An arginine on a loop of the target, a bacterial thioesterase domain-containing protein, marked the site, with an isoleucine, a glutamate and a phenylalanine close by. A 90-residue minibinder was modelled against this patch. All structures and binding outcomes were computed, and none was measured.

Target sequence: MDRARKMTSNADHYRKLEQMYHQANINEIFAPKITISEGKAEITMEVLPKFFHAAGALHGSVYFKMLDDVAYFAASSLLTDTFALTTQFNLHFLKPVSHGTITAIGQLVNATKSSYISESKLYNEKGDLIAIGTGTFVKSRIELSFLESYKERL

Starting binder: GSLTPYEVLMLPDEIYEEVLEKIAKELGLKSAKSADKFVQAAYSLSQEDPGITLEEMIKEAREKNLLKIEDGKVILTFNGKTQEFENEEQ

Computed backbone of the complex, before any changes:
């Protein structure tokens, strides 16, 4: 009963977080799509030549963006009032990628009153694991209710 | 003084509490909680001018009569956008 009611009341939070992500200025460049649920997030993005390093494959900074974003929103799914901040992120690059849709999956692993730890994985279009990450996120003083991209529901 | 709303929000807790007390006194807000909401509103309204300081926003809003502080409500307008919140005692 209480868990079912909590999940129903949190659904608006997940949709608002998705809206906030899609409206962030940096995501006009990358055009990713996010889906959020309790303690979990998934992001897809197209690999385009404008995201390449000099040797013609996806720049490591984009791997980081996908891994950090998806881990972040897995944690933020539990933070109904506060914008979280990444304080530490560790990652391993496993395979290059130069085309197709890449998919990141993030999962909350641990939550305390002061910090959240999430894992993330990045896959190429064939389903190969191409990178992994672990991030630590903390509550900031920024209230979600004051952010236009969060507070207005579409 | 010379800090943007974002930089104010990132201050250590002890310093932030001191800043809230100063804002509440300067603006005549009923509480530190209301001062905190003022900083939140200022941050939200400052996103198109990320280098503007909180002090500059207050000064401009007062000069242009765009900050209204009433017994129960605060209304701040900046760059054609408005934020409002309760002027609470706690």
């Amino acid at each position: 009963m209480d868990r079912a009611r909590k999940m129903t009341s949190n659904a608006d939070h997940y949709r608002k977080l998705e809206q906030m992500y899609h409206q962030a200025n940096i995501n006009e460049i990358f055009a990713p799509k996010i889906t959020i649920s309790e303690g979990k997030a998934e992001i897809t993005m197209e690999v385009l030549p404008k995201f390449f390093h000099a040797a013609g494959a996806l720049h490591g900074s984009v791997y980081f963006k996908m891994l950090d974003d998806v881990a972040y929103f897995a944690a933020s799914s539990l933070l109904t009032d506060t914008f979280a901040l990444t304080t530490q992120f560790n990652l391993h690059f496993l395979k290059p990628v130069s085309h197709g849709t890449i998919t990141a999956i993030g999962q909350l692993v641990n939550a305390t009153k002061s910090s959240y730890i999430s894992e993330s994985k990045l896959y190429n279009e064939k389903g190969d694991l191409i990178a992994i990450g672990t991030g630590t996120f903390v509550k900031s003083r920024i209230e979600l209710s004051f952010l236009e991209s969060y507070k207005e529901r579409l | 003084g010379s800090l943007t709303p974002y930089e104010v929000l990132m201050l250590p807790d002890e310093i932030y509490e001191e800043v809230l007390e100063k804002i509440a006194k300067e603006l005549g807000l009923k509480s530190a909680k209301s001062a905190d909401k003022f900083v939140q509103a200022a941050y939200s309204l400052s996103q198109e001018d990320p280098g503007i300081t909180l002090e500059e926003m207050i000064k401009e809003a007062r000069e242009k009569n765009l900050l209204k502080i009433e017994d129960g409500k605060v209304i701040l307008t900046f760059n054609g956008k408005t934020q409002e919140f309760e002027n609470e005692e706690q």

Each variant was built on and compared with the reference, the best design so far, initially the starting binder. All changes were in the binder.

## Variant 1: S44L

Binder Ser44, in helix 3, lay against target Phe146 and hydrogen-bonded to its backbone. With S44L, the predicted hold on the target was far looser. No reliable complex emerged. Leucine lacks the hydroxyl and may also have been too bulky here.

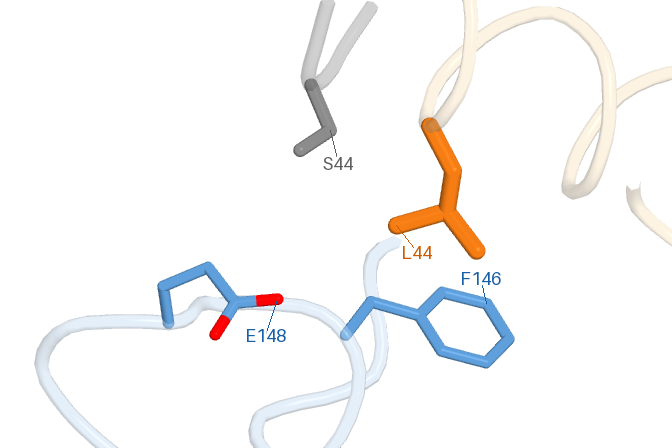
S44L beside target Phe146 and Glu148, with the old side chain gray, the new one orange and target residues blue. Here and below, any dashes link polar atoms that lie close in one sampled model; the discussion ignores those that don't recur across predictions.

## Variant 2: D13N+Y16H+Q40Y+A41G

In binder helix 2, Asp13 formed a salt bridge with target Arg141, and Tyr16 rested against that arginine. In helix 3, Gln40 hydrogen-bonded to the target backbone at Arg141 and Glu143 and, like Ala41, touched target Phe146. Predicted affinity fell sharply. The binder could not be placed with confidence, and no single change could be blamed.

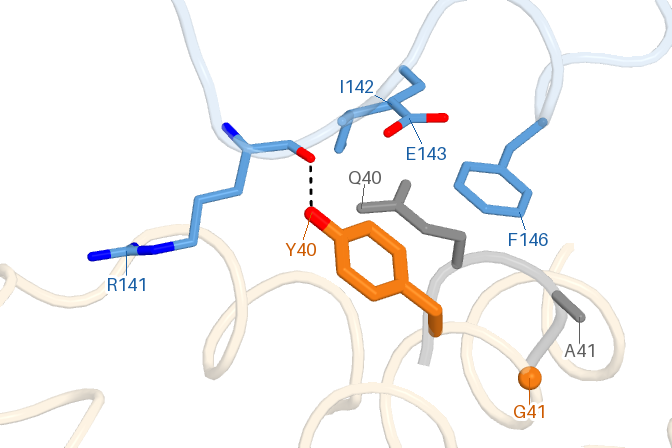
Q40Y+A41G with target Arg141, Ile142, Glu143 and Phe146.

## Variant 3: L9A

Binder Leu9, in helix 1, met target Arg141 through its side chain and a backbone hydrogen bond. The modelled interaction suffered greatly with L9A. The hydrogen bond survived, but the packing disappeared, as did contact between binder Tyr6 and target Ile142. Alanine was probably too short to support the arginine.

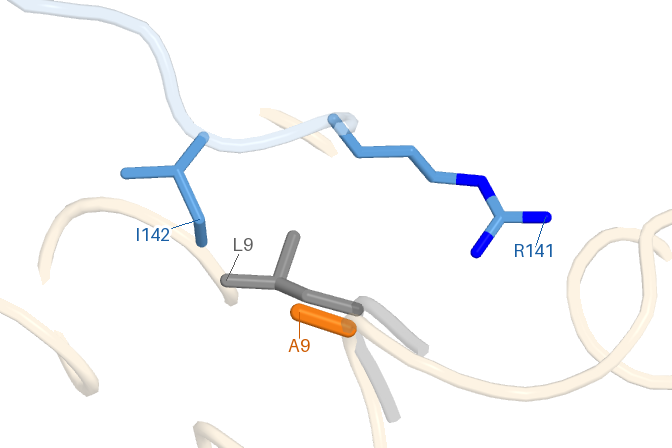
L9A with target Arg141 and Ile142.

## Variant 4: Q40N

Besides bonding to the target backbone, binder Gln40 packed against target Glu143 and Phe146. On this prediction, Q40N would make binding stronger, and the variant became the reference. Asn40 kept the same partners, although binder Tyr6 lost touch with target Ile142. The contacts did not explain the gain; possibly the shorter amide made its bonds with less flexibility to give up.

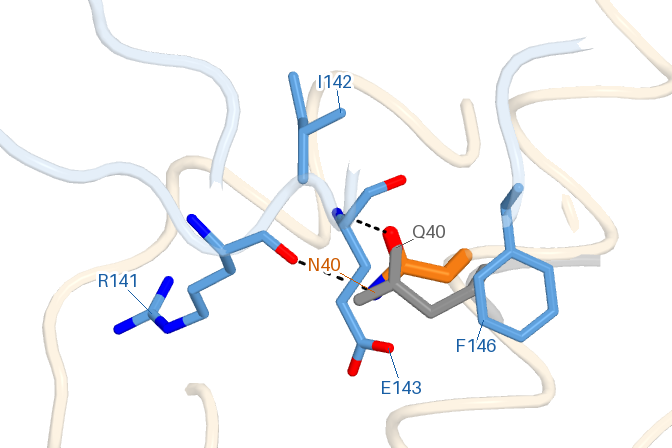
Q40N with target Arg141, Ile142, Glu143 and Phe146.

## Variant 5: L11W+P12W+Y16W+A41L

In the binder loop after helix 1, Leu11 made a backbone hydrogen bond to target Arg141, which Pro12 only grazed. Binder Tyr16 and Ala41 lay against target Arg141 and Phe146, respectively. The computed hold became much looser, with no dependable binding geometry. Four larger side chains may have crowded the interface, but their effects could not be separated.

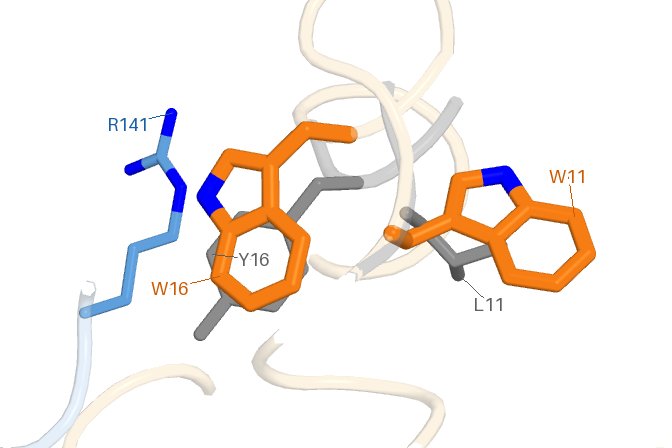
L11W+Y16W with target Arg141.

## Variant 6: L11D

Binder Leu11, whose backbone bonded to target Arg141, was next changed alone. Expected affinity was greatly diminished by L11D, and the binder's position became uncertain. Although aspartate can pair with arginine, replacing a hydrophobic side chain with a charge may have disturbed the loop that presented the backbone bond.

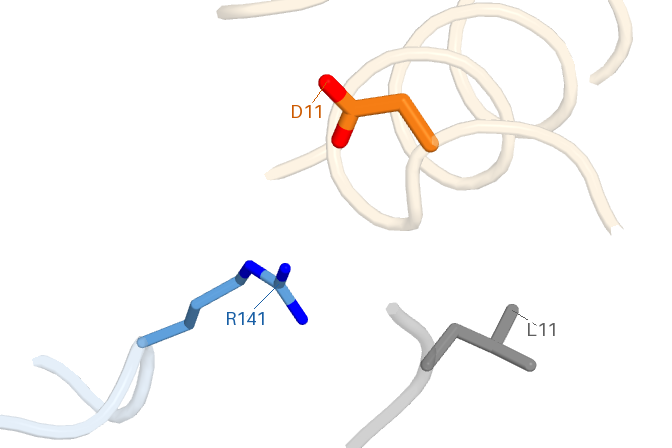
L11D with target Arg141, the variant superimposed on the earlier design's pose.

## Variant 7: D13M+K37Y+N40D+F85R

Binder Asp13 paired with target Arg141, and Asn40 bonded to the target backbone. Binder Lys37 (helix 3) and Phe85 (strand 3) both touched target Phe146. The predicted interaction suffered badly.

The binder shifted. Its Met13 lay against target Arg141 and made a backbone-to-backbone bond with target Lys139, Asp40 took over the salt bridge, and Tyr37 and Arg85 found no stable partner. New packing appeared elsewhere, but binder Leu9 and Leu11 lost their bonds to the arginine. The new contacts apparently could not replace the original network.

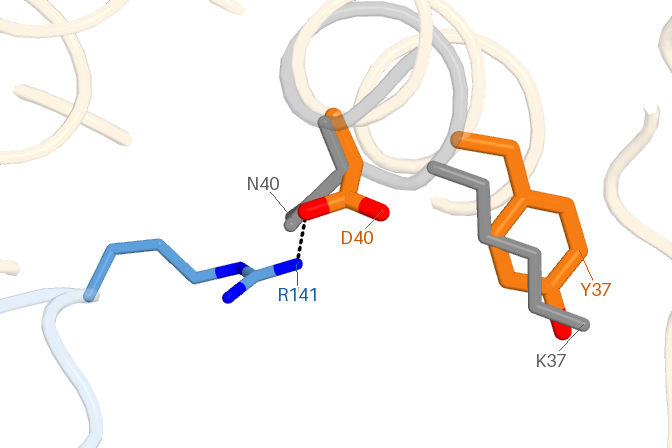
K37Y+N40D with target Arg141, the old binder superimposed on the new pose.

## Variant 8: Y16K+K37M+S44M+Q83E

Binder Tyr16 flanked target Arg141, while binder Lys37, Ser44 and Gln83 (strand 3) gathered around target Phe146. The last two bonded to its backbone, and Gln83 also to target Glu148. These changes were predicted to make binding far weaker, and no credible complex was obtained. Charge repulsion near target Arg141 and Glu148, or loss of the serine hydroxyl, could have contributed.

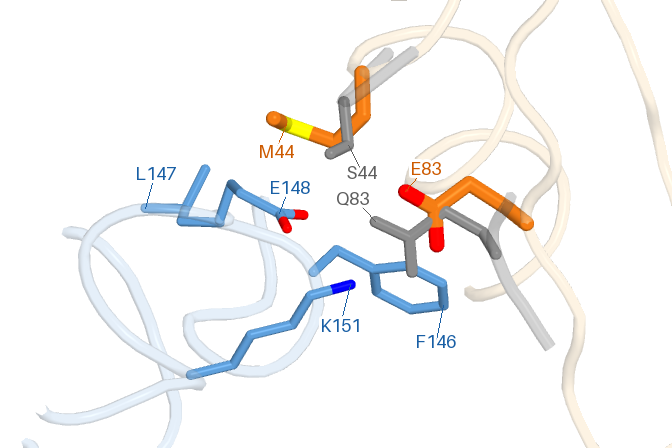
S44M+Q83E with target Phe146, Leu147, Glu148 and Lys151.

## Variant 9: Y43L+I58V+F85W+N87D

Binder Tyr43 (helix 3) touched target Ile142, and binder Phe85 touched target Phe146; Ile58 (helix 4) and Asn87 (a loop) had no lasting target contact. The predicted hold was tighter, and all four changes entered the reference.

Leu43 and Trp85 kept their predecessors' partners, binder Tyr6 regained target Ile142, and binder Lys37 now packed against target Glu143. The leucine or the broader tryptophan ring may have fitted the hydrophobic patch better, but neither was tested alone.

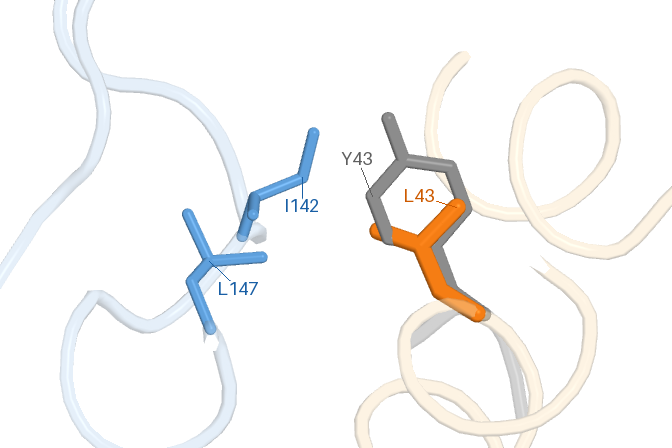
Y43L with target Ile142 and Leu147.

## Variant 10: M10E+L11W+D36E+Q47M

Binder Met10 (helix 1) rested on target Leu85, and Leu11 bonded to target Arg141. Binder Asp36 (helix 3) sat near the like charge of target Glu143, and Gln47 (a loop) brushed target Leu147. Computed affinity diminished versus the reference.

Trp11 kept the backbone bond, but Glu10 and Glu36 scarcely reached the target, Met47 made no persistent contact, and binder Ser44 no longer packed against target Phe146. Exchanging methionine for a charge beside a leucine was one plausible cause, though it was not isolated.

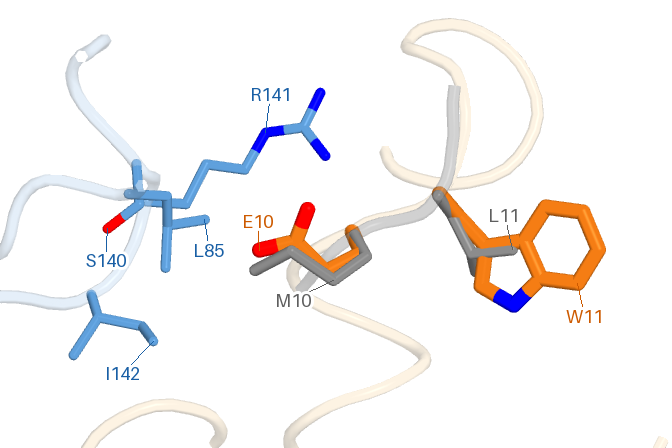
M10E+L11W with target Leu85, Ser140, Arg141 and Ile142.

## Variant 11: I52M

Binder Ile52, in a loop, had no regular partner on the target. The modelled interaction was essentially unaffected by I52M, and the reference stood. Met52 likewise found no partner, and binder Ser44 lost its packing against target Phe146 at no evident cost.

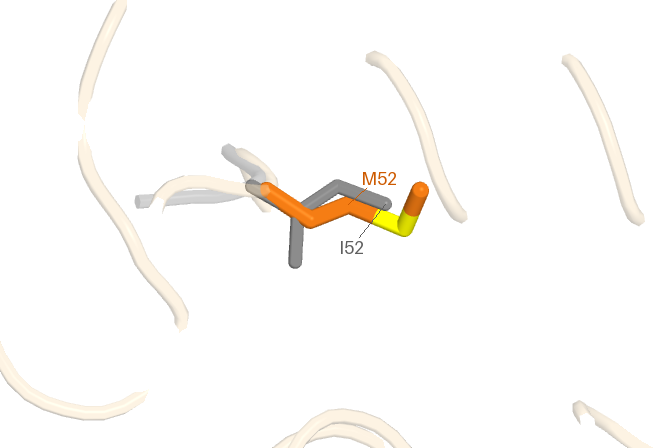
I52M, with no target residue near enough to draw.

## Variant 12: T77S

Binder Thr77, in strand 2, made no sustained target contact. On this prediction, T77S would leave binding about the same, and it was not retained. Ser77 also stayed off the interface, so the lost methyl group presumably mattered little.

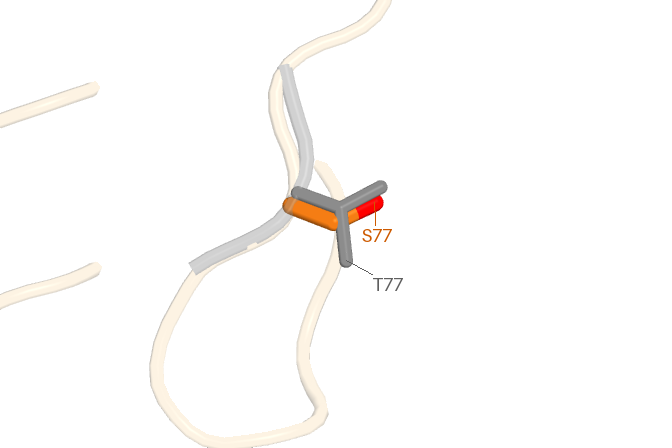
T77S, with no target residue within drawing range.

## Variant 13: Q47M

Binder Gln47 lightly touched target Leu147. With Q47M alone, the expected hold was neither appreciably tighter nor looser, and the reference was kept. Met47 made the same glancing contact, suggesting that the decline in variant 10 involved its other changes.

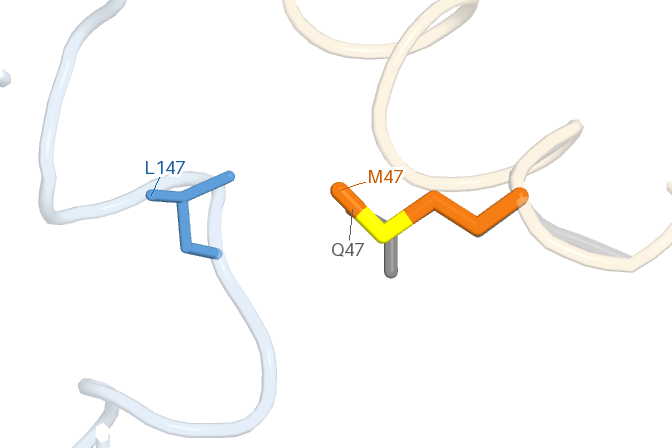
Q47M with target Leu147.

## Variant 14: E89A

Binder Glu89, in the C-terminal loop, did not consistently engage the target. E89A roughly retained the predicted affinity and was not carried forward. Ala89 was equally uninvolved, so this charge appeared dispensable.

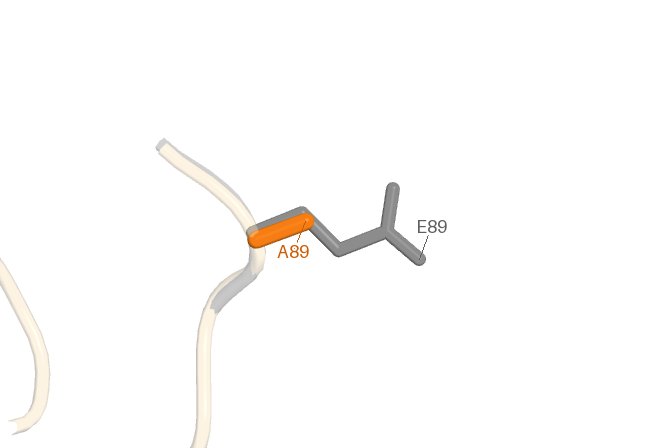
E89A, with no target residue close enough to show.

## Variant 15: Y16D

Binder Tyr16 lay against target Arg141. The computed interaction suffered severely with Y16D, and no trustworthy arrangement was found. Tyrosine probably offered the arginine a broad surface that a short acid could not replace, despite its complementary charge. Histidine, tryptophan and lysine here had also accompanied large losses, though always alongside other changes.

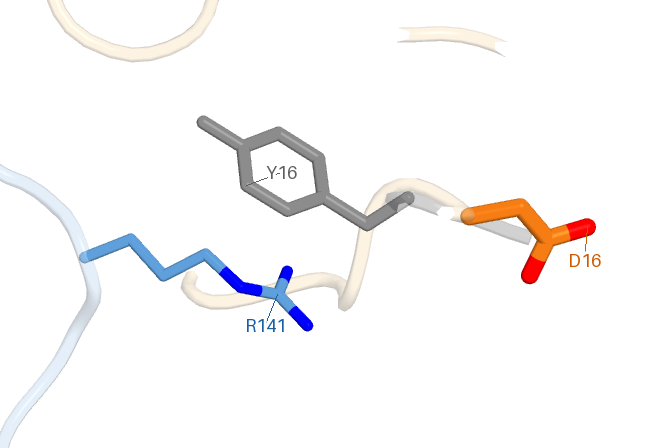
Y16D with target Arg141, the variant superimposed on the earlier design's pose.

## The final design and the target's preferences

The best design was variant 9, carrying Q40N+Y43L+I58V+F85W+N87D. Its interface was confidently modelled, and it was predicted to bind far better than the starting binder.

Final binder: GSLTPYEVLMLPDEIYEEVLEKIAKELGLKSAKSADKFVNAALSLSQEDPGITLEEMVKEAREKNLLKIEDGKVILTFNGKTQEWEDEEQ

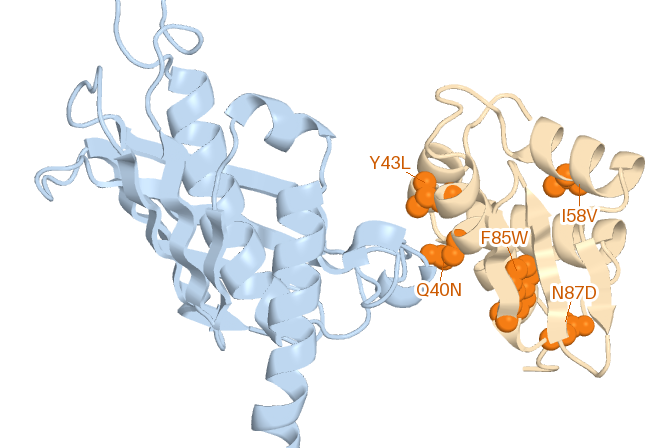
The final complex, with the target pale blue, the binder pale orange and side chains that differ from the start as orange spheres.

The predictions favored a binder that surrounded target Arg141 and Phe146. The arginine was served by packing from binder Leu9 and Tyr16, an acid at position 13, and backbone bonds from positions 9 and 11. The phenylalanine was met by binder Lys37, a small Ala41 and an aromatic ring at 85, with polar Ser44 and Gln83 bonding to its backbone. Between them, an amide at binder position 40, preferably asparagine, held the target loop's backbone. Binder Tyr6 and Leu43 gave hydrophobic cover to target Ile142, as Met10 did to target Leu85.

Binder positions 47, 52, 77 and 89 tolerated the single changes tried. The predictions disfavored trimming Leu9, placing aspartate at 11 or 16, and replacing Ser44 with a bulky hydrophobic residue, as well as most combinations that altered several contacting residues at once.